Designing a minibinder against a ZapC domain protein

A phenylalanine on a loop near the start of the target chain offers an aromatic ring for a binder to pack around. It belongs to a Volucribacter protein containing a cell-division protein ZapC C-terminal domain, and the sequence here may be just one domain. Every structure and binding effect below is a computational prediction, with no experimental measurement behind it.

The target: MGQQHFCQWQYNPVRGRLAILLPSKNLVFTTLTEKHLASDGFVNSPCSLVDFDDYNRFTQLLLACGFEQETLEILAYSAVATQHFLLPSQPKSWFFQPCGSENIEPQILAQVKIKQTGQWAMVLVTNIEGSVANCLWLENDLALTGLQLTFGEPFRIFVDRLQAVNLNITHQYYQQSA

The starting binder, a helical protein of 66 residues: GFVRDLAGLSDDEVDEFFRLVEAAGEADRLLAYLERMAAQNPGSRIEELLARLFVRAEARQARRRQ

A model of the two together, with the target as the first chain:
């Protein structure tokens, strides 16, 4: 007898992406592809209601960024999936300016400074593993020699590259710069 | 999202969903989750969904007393 769950994570090999199967049987495809996934990301596993609490926290952060609803939902599910399934690859920290940050918490908005361009970029910090943060890239695609990041792509970075963005300040910041 | 997905279910789909949540042992956690969601979104359709699920939760507790 096959297991029945009200919601589950499943890797879809045709689309090449991790997806979440919702109670309606709708699939939402995340930004996590084969190269992003640890081995447990390829095994169907149940979601829990803790996952949906985390989904809500991420949607609240992402609303402050002004994404349209479909994009926001994909990013929020991708952030939850990143917490569980991201392969612990080498951090991409060399490309970003150290800033001496302290007390970076999980589940926040942050910014990083790209060394080559001097530009700031927004990221969503999902979880912290020691000195390394798992993040989603929240900007247009970045293409540098030796670094490719696409919108919504998970990546790993040393915490000392992250500058936390206050939720109220982030909301005001985006309103002013839009 | 998850709540919008639930709000779109038919009555038969809600019944099946709740059976699966009960089988997973998460019915109380679901109700607590929906209560938190309703508190964060007053005047929303979440309150209507919670009322539908409270009826299912009460029926579940009545069956357990048998």

All changes are made in the binder. Each candidate is compared with the template, the best design up to that point.

We begin with Arg4Lys + Phe17Asp + Arg29Met + Tyr33Arg. Binder Arg4 forms a salt bridge with target Glu73, Phe17 lies against target Phe6 and Pro23, and Arg29 touches target Leu49. Tyr33 meets target Phe52 and Asp53 and hydrogen-bonds to Asn56. In this variant, the predicted hold on the target is far weaker, and no reliable pose emerges. Replacing aromatic rings with charges beside nonpolar surface is probably costly, though no single change can be blamed.

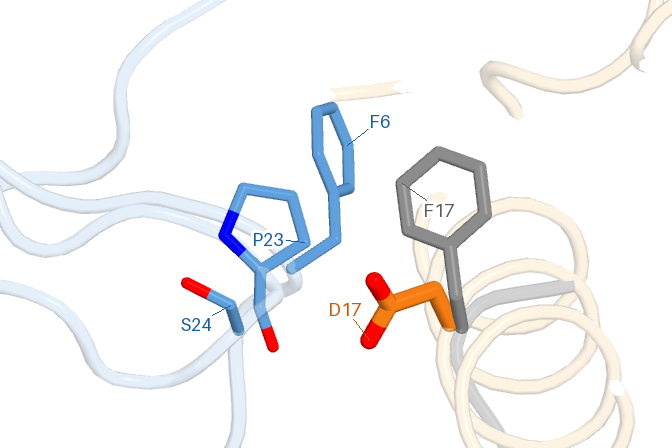
Phe17Asp is laid onto the template's pose near target Phe6, Pro23 and Ser24, with the old side chain gray, the new one orange and target residues blue. Dashes in these pictures mark polar contacts in a single prediction; the text goes by what most predictions agree on, which may be fewer bonds.

Next comes Arg4Thr + Glu26Arg + Arg29Gln + Arg36Met. Binder Arg4 and Arg36 pair with target Glu73 and Asp53, respectively. Glu26 and Arg29 both touch target Leu49, and Glu26 also hydrogen-bonds to its backbone. Swap these in and the design ends up a much weaker binder in the model, with no dependable placement. The set removes the partners of those target acids and reverses the charge at 26, any of which could contribute.

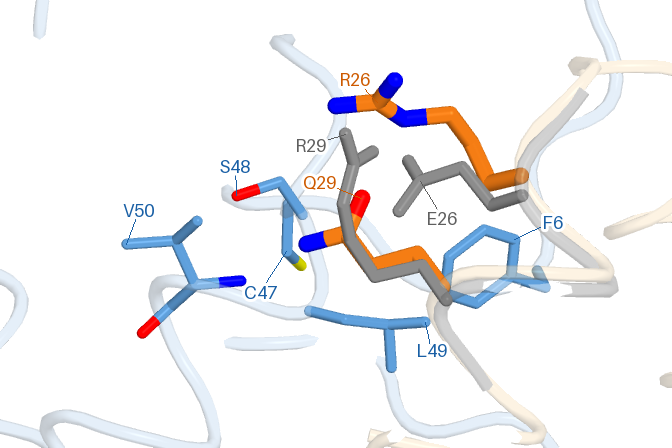
Glu26Arg and Arg29Gln are overlaid on the template's pose beside target Phe6 and Cys47 through Val50.

Leu20Glu changes a residue in the binder's second helix that rests on target Gln4 and Phe6. The mutation severely compromises predicted affinity, and the complex cannot be placed with confidence. A carboxylate pressed against an aromatic ring would give up water without gaining a partner, which suggests this position needs a nonpolar side chain.

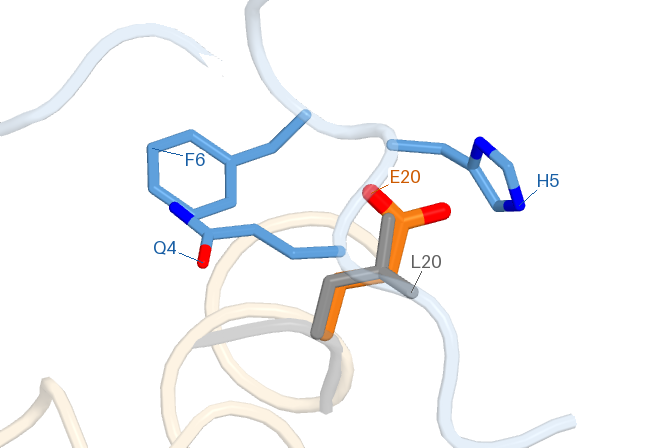
Leu20Glu is shown with target Gln4, His5 and Phe6.

Arg29Ala shortens a side chain in the third helix that lies against target Leu49. Set against the template, this candidate is predicted to outperform it. Alanine still touches Leu49, so the contact plausibly survives without a long, charged side chain beside the leucine, and alanine also favors a helix. Arg29Ala joins the template.

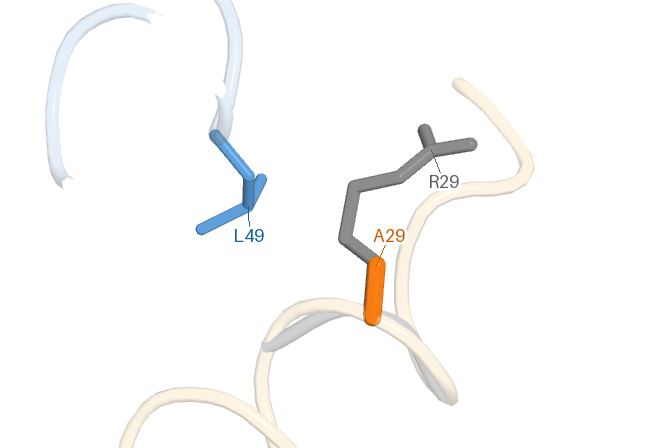
Arg29Ala is shown beside target Leu49.

Now consider Asp5Glu + Phe17Tyr + Glu26Leu + Gln61Phe. Binder Asp5 touches target Leu22 and hydrogen-bonds to Ser24, including its backbone, while Phe17 covers target Phe6 and Pro23. In this template Glu26 meets target Phe6, Ser48 and Leu49, keeping its hydrogen bond, and Gln61 has no lasting partner. The variant's computed hold is far weaker, with no trustworthy pose. Leucine cannot make Glu26's side-chain hydrogen bond, and glutamate may overshoot Asp5's partners, but these effects cannot be separated.

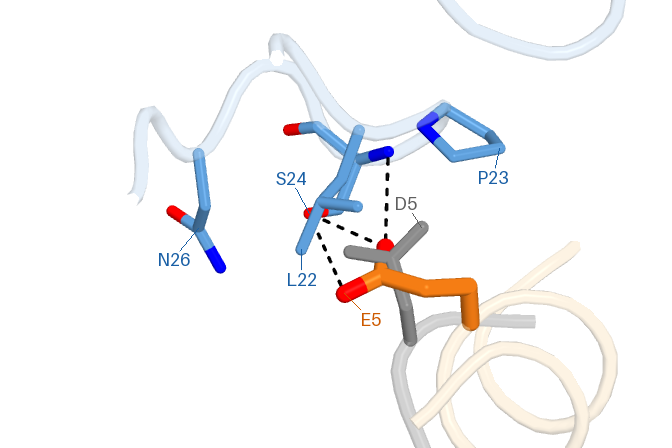
Asp5Glu is shown with target Leu22, Pro23, Ser24 and Asn26.

Ala29Leu enlarges the binder's small contact with target Leu49. Swap it in and the design is expected to bind much like the template. Leucine touches the same residue and finds no new partner. Since both nonpolar residues serve, the earlier gain probably came from removing arginine more than from smallness. Ala29 stays.

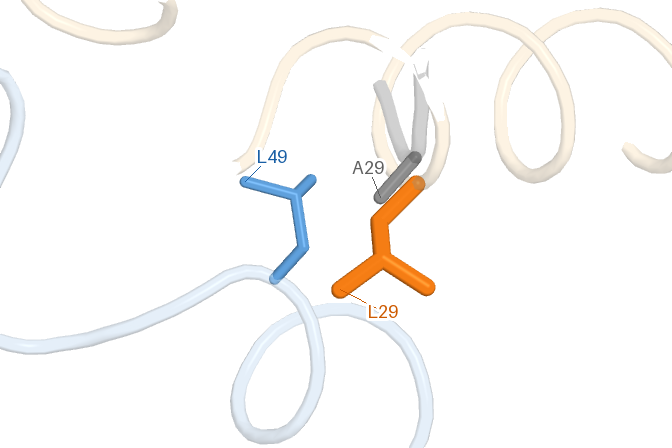
Ala29Leu is shown next to target Leu49.

Val21Pro alters a second-helix residue in contact with target Phe6. This mutation sharply reduces predicted affinity and leaves the pose uncertain. Proline lacks the backbone hydrogen a helix needs, so it may distort the segment that also presents binder Phe17, Leu20 and Ala24 to that ring.

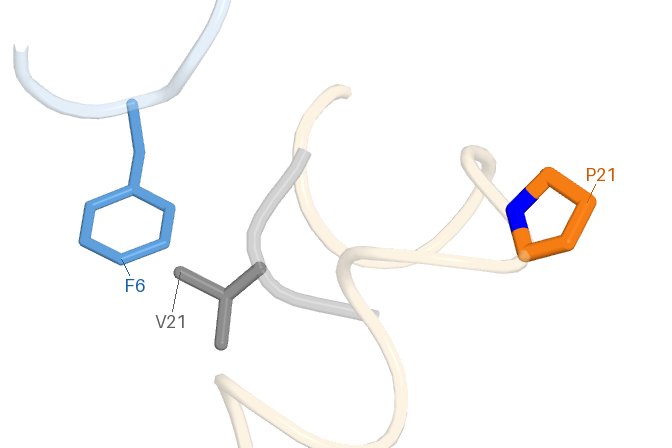
Val21Pro is superimposed on the template's pose by target Phe6.

Tyr33Phe removes a hydroxyl from a binder ring that now sits against target Leu49, Phe52 and Asp53. In the predictions, this candidate underperforms the template. Phenylalanine keeps Phe52 and Asp53 but loses Leu49, and binder Asn41 leaves target Tyr173. The hydroxyl may help seat the ring, although the starting design's hydrogen bond to target Asn56 is already absent from this template, so its loss is not the explanation. Tyr33 stays.

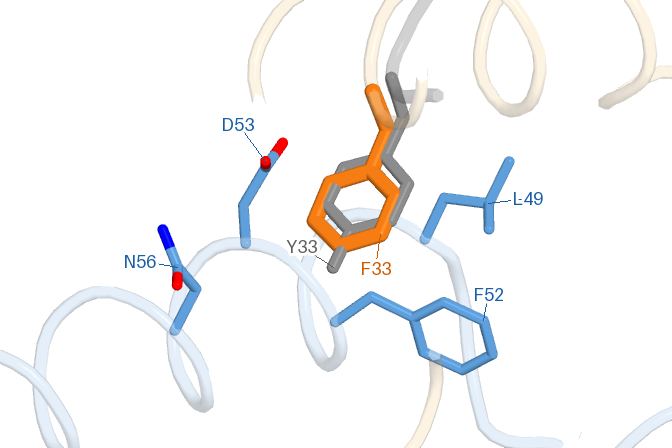
Tyr33Phe is shown among target Leu49, Phe52, Asp53 and Asn56.

Another candidate combines Phe2Tyr + Leu6Ile + Leu20Phe + Glu26Gln. Binder Phe2 now nestles among target Ile20, Leu22, Phe52, Tyr55 and Tyr77, with a backbone hydrogen bond to Ala178. Leu6 touches target Pro23, Leu20 meets target His5 and Phe6, and Glu26 holds its place at target Leu49. Here the modelled hold is much weaker, and no convincing complex forms. Each change looks conservative, but added bulk, altered branching and a lost charge may together be too much for a close fit.

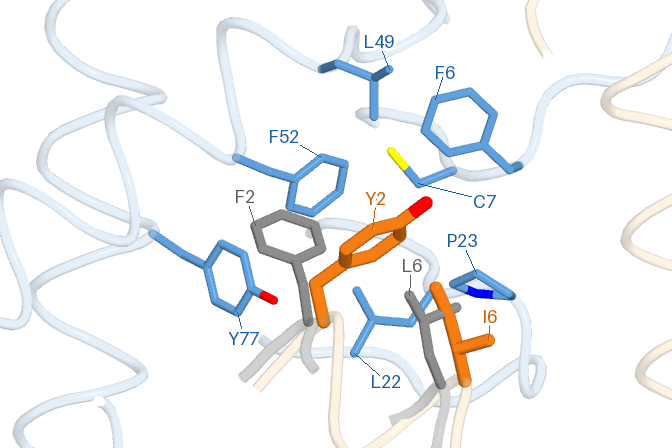
Phe2Tyr and Leu6Ile are shown with target residues including Leu22, Pro23, Phe52 and Tyr77.

Ser44Asn changes a binder loop residue that only grazes target Gln175. With it swapped in, predicted binding is about the same as the template's. Asparagine finds no stable partner, while binder Gln40 gains a hydrogen bond to target Tyr174 and Asn41 loses Tyr173. These peripheral contacts seem to matter little or to cancel, and the template is unchanged.

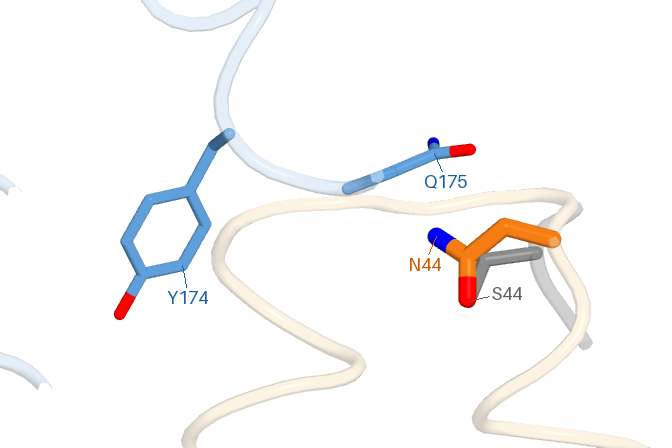
Ser44Asn is shown near target Tyr174 and Gln175.

Leu53Ala trims a residue in the binder's fourth helix that makes no sustained contact with the target. The mutation greatly boosts predicted affinity. Alanine does not reach the target either, and binder Tyr33 and Asn41 lose their contacts with target Asp53 and Tyr173, respectively. The contacts do not explain the gain; perhaps the binder's helices settle together differently. Leu53Ala is carried forward.

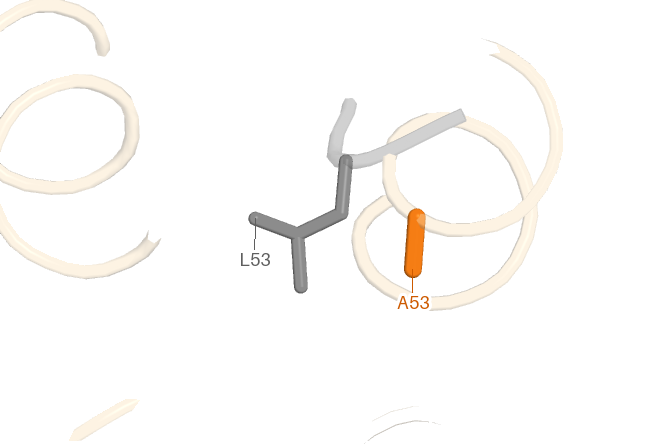
Leu53Ala is shown with no target residue close enough to draw.

Phe54Arg replaces the neighboring binder residue, also clear of the target. This candidate roughly matches the template in predicted binding. Arginine makes no lasting contact, and the tolerance of such different side chains suggests the position asks for little. The template keeps Phe54.

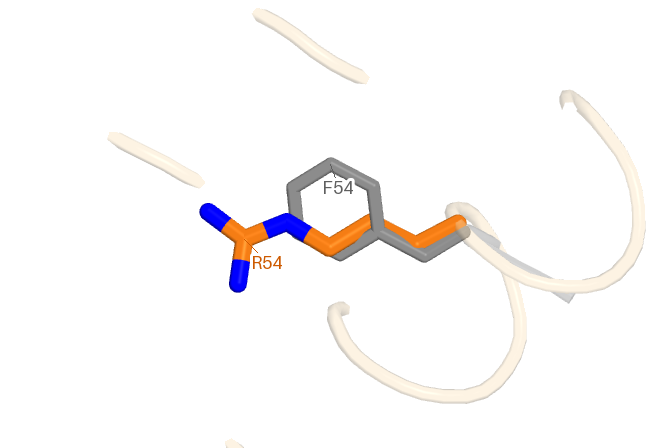
Phe54Arg is shown without any target residue in range.

Leu50His + Phe54Arg + Ala59Glu + Gln61Glu makes the fourth helix more polar at positions that have no steady target partners. In this variant, the predicted hold is stronger. The new residues also stay off the target, so any benefit is presumably indirect, through the binder's fold or overall charge. Phe54Arg alone made little difference, which points to the other changes or the combination. The whole set enters the template.

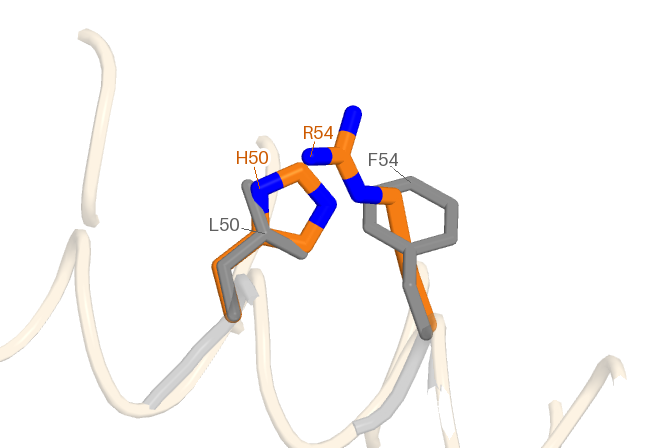
Leu50His and Phe54Arg are shown, with no target residue near enough to appear.

Leu30Phe puts a ring where the binder's third helix leans on target Leu49. Swap it in and the model gives a weaker binder. Phenylalanine keeps Leu49 and additionally reaches target Phe52, a reminder that more contact need not mean a better fit. The ring may crowd its neighbors, and Leu30 stays.

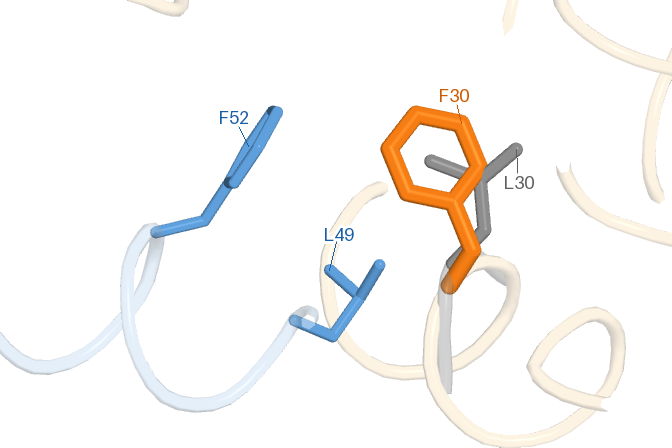
Leu30Phe is shown against target Leu49 and Phe52.

Then comes Leu9Val + Val21Ile + Ala24Glu + Glu26Ala. Binder Leu9 rests on target Pro23 and Ser24. Val21, Ala24 and Glu26 all touch target Phe6, with Glu26 also meeting Ser48 and hydrogen-bonding to Leu49. These mutations badly compromise predicted affinity, leaving no reliable pose. A new charge beside Phe6 and the loss of Glu26's hydrogen bond are plausible causes, though neither is tested alone. The set is discarded.

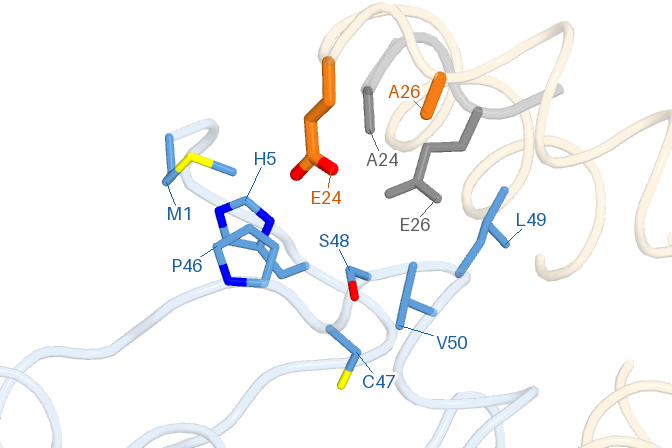
Glu26Ala and Ala24Glu are shown with target residues including His5, Ser48 and Leu49.

The best design overall carries Arg29Ala + Leu50His + Leu53Ala + Phe54Arg + Ala59Glu + Gln61Glu. It has a confidently modelled interface and is predicted to bind far better than the starting design.

Its sequence: GFVRDLAGLSDDEVDEFFRLVEAAGEADALLAYLERMAAQNPGSRIEELHARARVRAEEREARRRQ

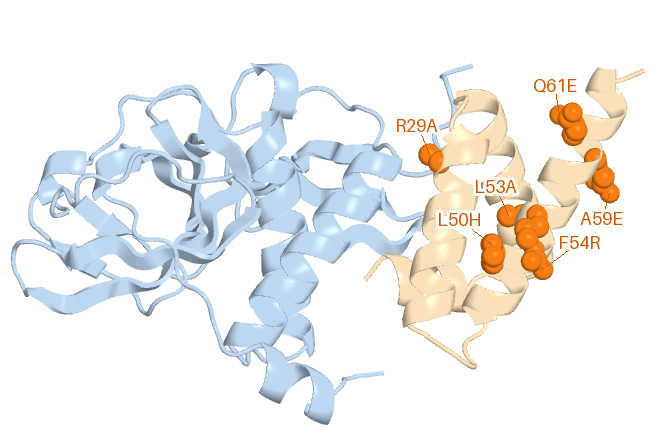
The final complex has the target in pale blue, the binder in pale orange and the side chains changed from the start as orange spheres.

The predictions favor nonpolar cover for target Phe6, supplied by binder Phe17, Leu20, Val21 and Ala24 on an unbroken helix. Binder Phe2 fills the hydrophobic patch around target Phe52 and Tyr77, while Leu6 and Leu9 cover target Pro23. Around target Leu49, they favor alanine or leucine at binder position 29, leucine at 30 and tyrosine at 33.

The favored design also keeps its polar pairs: binder Asp5 with target Ser24, Glu26 with the backbone of target Leu49, Arg4 with target Glu73, and Arg36 with target Asp53. These binder residues change only in groups, so their individual importance remains uncertain. Away from the interface, the predictions favor alanine at binder position 53 and a more polar fourth helix. They argue against an acid at 20, proline at 21, arginine at 29, phenylalanine at 30 or 33, and changing several contact residues at once.